Mutating a nanobody against a YdhG-like domain

The target is a YdhG-like domain-containing protein from Actinomycetota, possibly a single domain of it: MQAYIAAMPDWKSGVGRRLDALIERTVPGVRKAVKWNSPLYGGEGEGWFLGIHCFKRYVKLAFFRGTSLDPMPPGESRSNDTRYFHIHEGDDLDERQLADWVRQASQLPGERM

The starting binder is a nanobody: QVQLVESGGGLVQAGGSLRLSCAASGRTFSIEIMGWFRQAPGKEREFVAAINWDDGSTYYADSVKGRFTISRDNAKNTVYLQMNSLKPEDTAVYYCAANDDFLGFFRVNGIFYWGQGTQVTVSS

Numbering is sequential along each chain. Every structure and binding outcome here is computed, and none is measured.

The site on the target consists of strands carrying L40, G51, H53, K60 and Y84, with loops supplying hydrophobic W36, F55, F64 and M113 and charged R78 and E111. The nanobody meets it mainly through CDR3, helped by CDR1 and CDR2. Below, mutated residues always belong to the binder, and the partners they touch belong to the target.

The first variant carries D100Q, F106Y and R107W, all in CDR3. D100 forms a salt bridge with R78, F106 rests on W36, and R107 lies against F64 and M113 while bonding to T82 and E111. If we introduce these mutations, we see much looser predicted binding. No reliable pose emerges, though removing both salt bridges is a plausible cause.

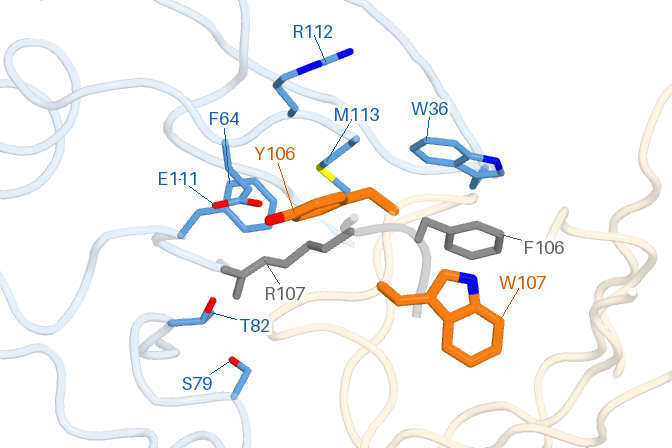
R107W and F106Y are laid onto the earlier pose near target W36, F64 and E111, with old side chains gray, new ones orange and target residues blue. The close-ups each come from a single predicted structure, whose polar contacts are dashed; the text counts only contacts that most of the models share.

L103I and F106L change the leucine that sits against G51, F64 and M113 and the ring that meets W36. In this variant, predicted recognition of the target is far poorer. The binder cannot be placed with confidence. Both replacements are hydrophobic, so shape may matter as well as oiliness.

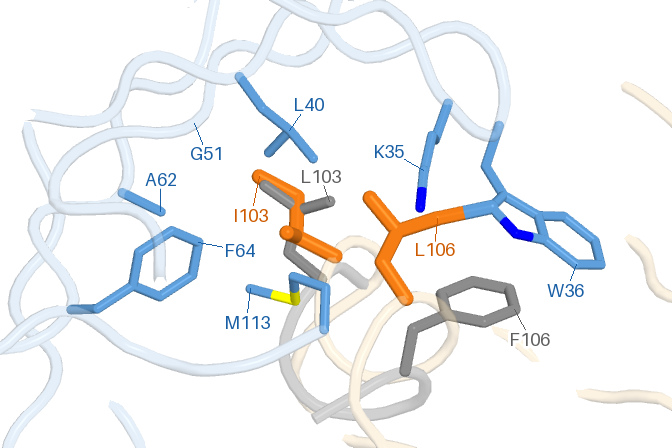
L103I and F106L appear beside target W36, G51 and F64.

D100T and L103G alter the partner of R78 and that same leucine. Think of this pair as a large downgrade to predicted binding. The pose is uncertain, but threonine lacks the charge, and glycine presumably leaves a gap and loosens the loop.

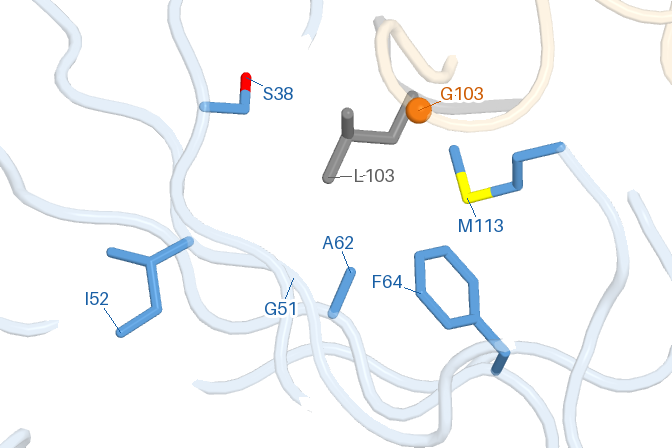
L103G is laid onto the earlier pose near target G51, F64 and M113.

Next come F106L at the W36 contact, R107S at the E111 salt bridge, and F112N, where the ring lies against R78 and S79. The prediction is that these mutations hurt binding. L106 touches W36 and M113, and N112 still meets R78. S107 hydrogen-bonds to E111 but leaves F64 and M113, and binder L103 also loses F64. Uncovering F64 may outweigh the new contacts elsewhere.

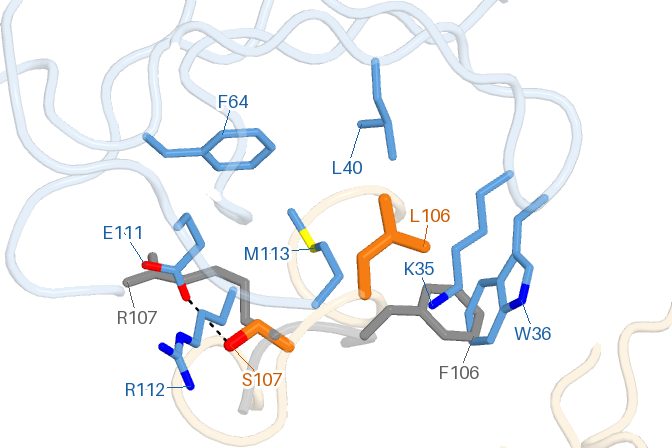
R107S and F106L are shown with target W36, F64, E111 and M113.

E32Y changes a CDR1 residue that touches F55 and pairs with K60, while L103Q and F106M change contacts with F64 and W36. The computed verdict is that binding worsens greatly. No dependable pose is found, although a polar glutamine would be expected to suit the leucine's hydrophobic surroundings poorly.

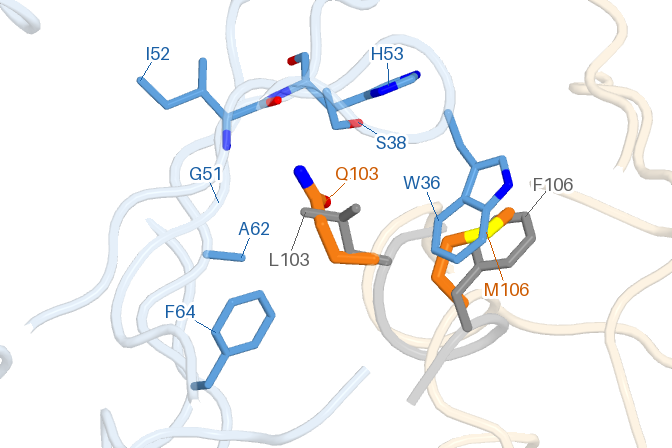
L103Q and F106M appear near target W36, G51 and F64.

E32W, Y59S and R107Y replace the partner of K60, a CDR2 tyrosine resting on W36 and N37, and the partner of E111. If we make these changes, modelled binding is much looser. The pose is unresolved, leaving lost charges and lost packing as possible reasons.

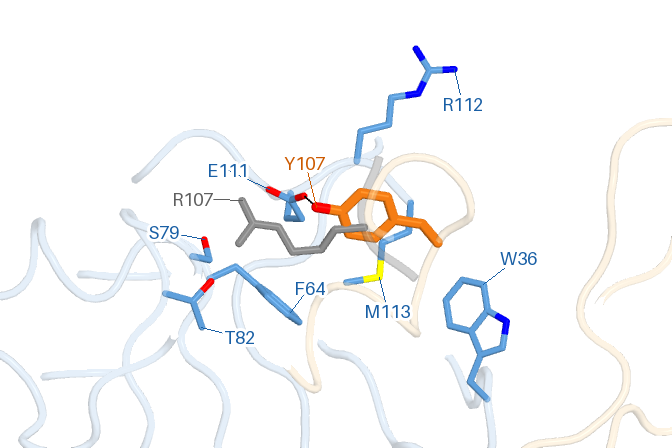
R107Y is shown among target F64, T82, E111 and M113.

L103V and F112D shorten the side chain against G51 and F64 and replace the ring beside R78. Here, predicted recognition is far poorer. There is no trustworthy pose to inspect, but valine, like isoleucine, branches near the backbone and may fit leucine's space badly.

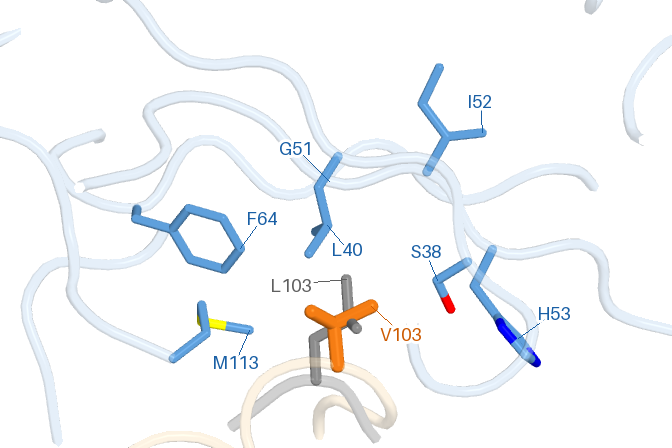
L103V appears with target L40, G51, F64 and M113.

E32Y removes the acid paired with K60, while D100E and F112Y make conservative changes to two neighbors of R78. Think of the set as a downgrade to predicted binding. The binder's placement is uncertain, so contacts cannot explain the loss.

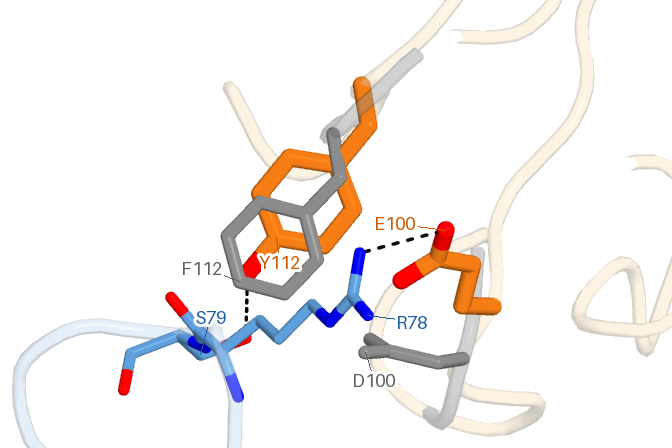
F112Y and D100E are drawn beside target R78 and S79.

N52I and D54E change CDR2 residues that hydrogen-bond to H53 and the K56 backbone, respectively, and F112H changes the ring against R78. In the prediction, these seem to hurt binding. Again no firm pose reveals which mutation matters. The starting nanobody remains the best design so far.

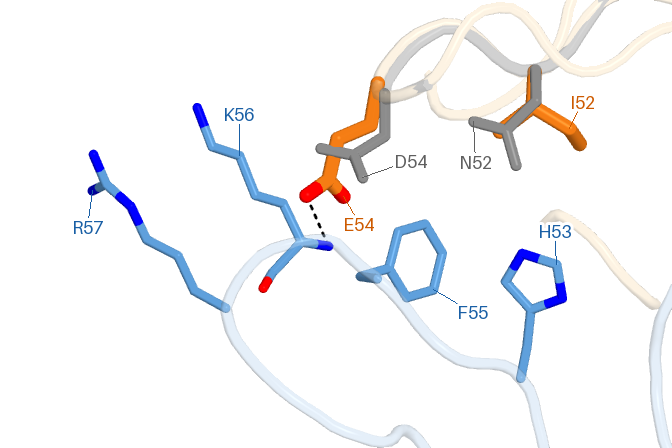
D54E and N52I are shown near target H53, F55 and K56.

N52L, R107V and F112N replace the hydrogen-bond partner of H53, the arginine spanning F64, E111 and M113, and the ring on R78. The computed verdict is that binding improves. L52 lies against H53 and F55, and V107 keeps contact with F64, E111 and M113. N112 only grazes S79, while binder D100 gains hydrogen bonds to S77 and the R78 backbone.

The E111 salt bridge is therefore dispensable in this setting. A compact hydrophobic residue may suit position 107 better than serine or a bulky ring, though no variant isolates it. All three mutations are carried forward.

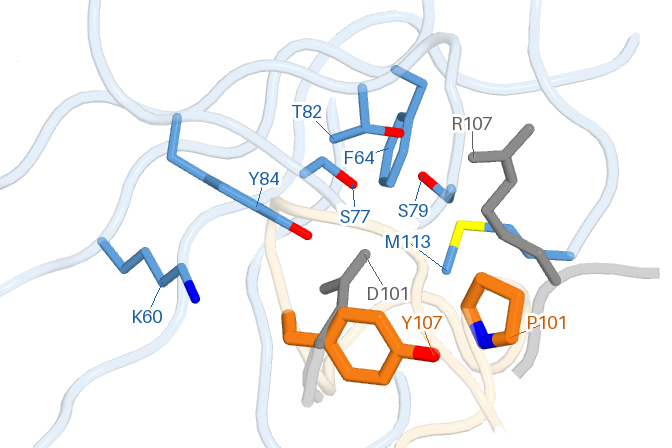
R107Y and D101P are laid onto the earlier pose near target K60, F64 and Y84.

Those are the mutations retained, and for comparison, D101P and R107Y are made earlier, on the starting nanobody, where D101 hydrogen-bonds to Y84 and R107 pairs with E111. If we introduce that pair, predicted binding is much looser than the start. No reliable pose results, and proline may distort CDR3 as well as removing the bond to Y84. The design with N52L, R107V and F112N is the best design so far.

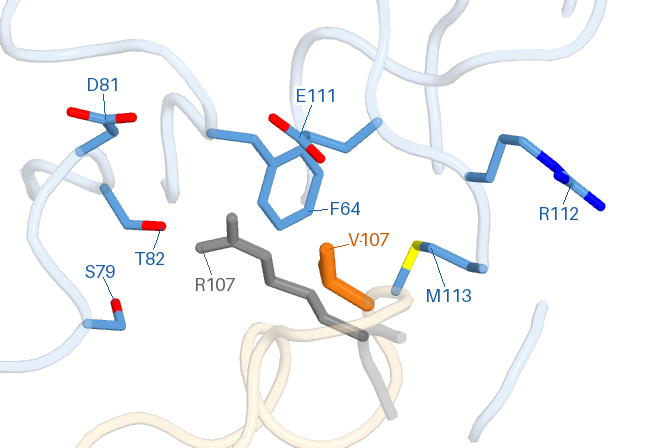
R107V is shown among target F64, E111 and M113.

On this design, D54I changes a residue touching F55 and K56, L103W the leucine against S38, G51 and F64, and V108I a neighbor of R112. In this variant, predicted recognition is poorer. W103 spreads onto L40, H53, A62 and M113, but I54 only brushes F55, and the hydrogen bonds to the K56 and R112 backbones disappear. The larger ring may push other contacts apart.

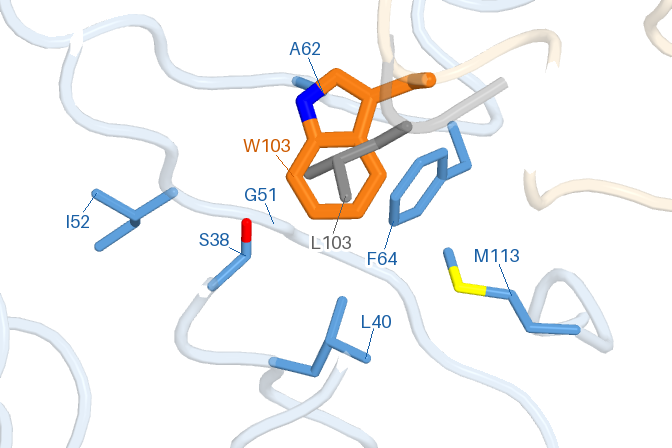
L103W appears among target S38, L40, G51, A62 and F64.

D100L, L103E and N112I replace the aspartate bonded to S77 and R78, the leucine against F64, and an asparagine that scarcely reaches S79. Think of them as a large downgrade to predicted binding. The pose is undetermined, but losing hydrogen bonds and placing a charge on a hydrophobic patch are both likely to be costly.

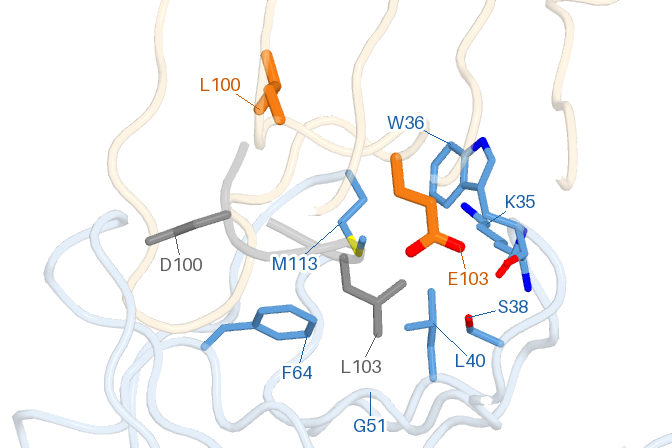
L103E and D100L are laid onto the earlier pose, with target L40, G51 and F64 drawn.

I33V trims a CDR1 residue with no steady target contact, and D54E lengthens the acid touching F55 and K56. In the prediction, these seem to help binding. E54 keeps the same contacts, and binder D101 gains a salt bridge with K60. The mutated residues' own contacts do not explain the gain, which may be indirect. This becomes the best design so far.

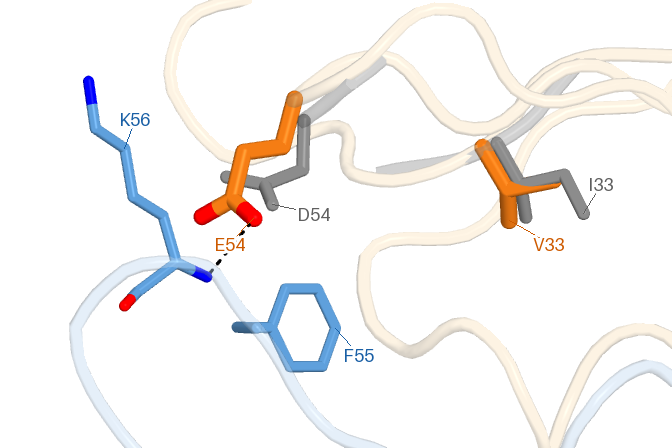
D54E and I33V are shown with target F55 and K56.

E54D restores aspartate beside F55 and K56, F102W enlarges the ring against W36 and H53, and I111Q replaces a residue with no lasting contact. The computed verdict is improved binding. W102 keeps both neighbors and hydrogen-bonds to the W36 backbone, which a phenylalanine side chain cannot do. The backbones of binder D54, T58 and Q111 bond to K56, N37 and R78, respectively. These additions may outweigh binder E32 losing its salt bridge and L52 leaving H53. All three mutations are kept.

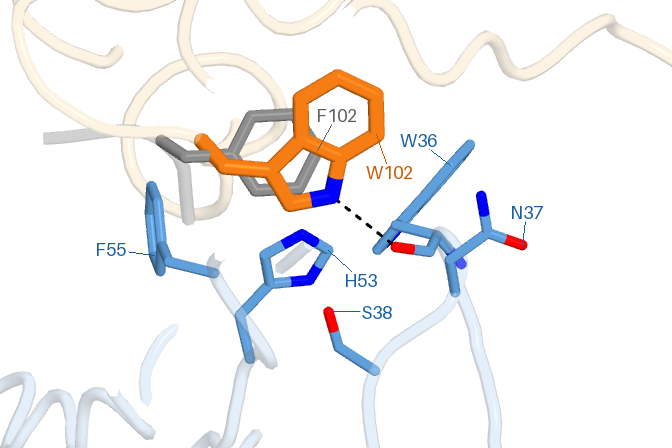
F102W appears beside target W36, N37 and H53.

L52F and D101F replace the leucine against F55 and the aspartate bonded to K60 and Y84. If we introduce both, we see much looser predicted binding. F52 touches H53 and F55, and F101 touches K60, A62 and Y84, but the polar bonds at 101 vanish, as does binder T58's bond to N37. Extra packing apparently does not replace them.

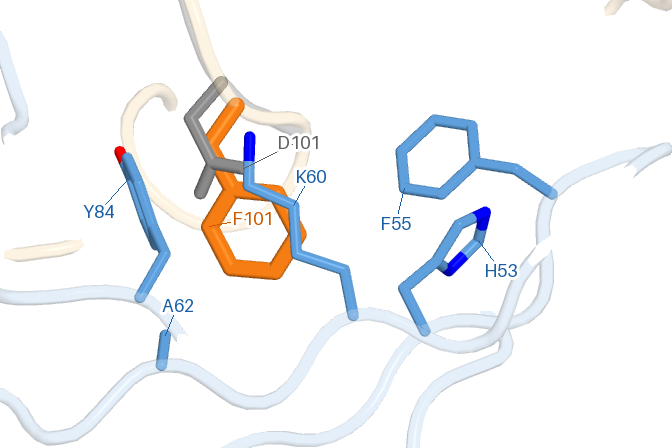
D101F is shown with target K60, A62 and Y84.

The best design overall carries I33V, N52L, F102W, R107V, I111Q and F112N. It has a confidently modelled interface and is predicted to bind far better than the start: QVQLVESGGGLVQAGGSLRLSCAASGRTFSIEVMGWFRQAPGKEREFVAAILWDDGSTYYADSVKGRFTISRDNAKNTVYLQMNSLKPEDTAVYYCAANDDWLGFFVVNGQNYWGQGTQVTVSS

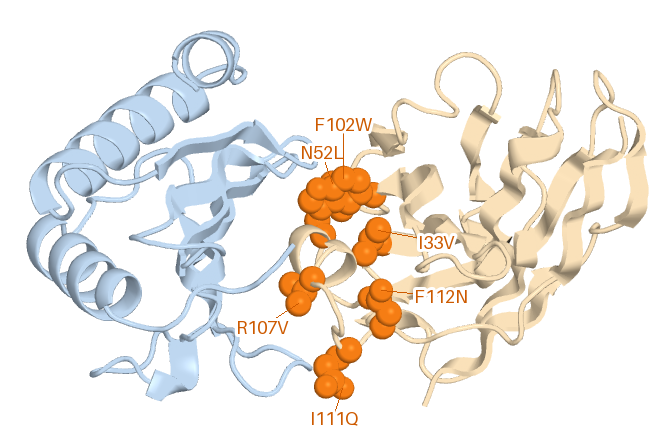
The whole complex shows the target in pale blue and the binder in pale orange, with side chains that differ from the start as orange spheres.

Because mutations always come in groups, preferences at single positions are inferences. The predictions favor a hydrophobic center in the binder's CDR3: leucine at 103 against target L40, G51 and F64, compact valine at 107 against F64 and M113, and aromatic residues at 102 and 106 against W36. Around it, they favor aspartates at 100 and 101 facing target R78, K60 and Y84. In CDR2, they favor leucine at 52 against F55, either acid at 54 beside K56, and the retained tyrosine at 59 against W36.

The predictions disfavor every variant that replaces binder L103, D100, D101 or F106, or puts a large ring at 32 or 107. They reward close hydrophobic fit that preserves the surrounding hydrogen bonds more than they reward added bulk.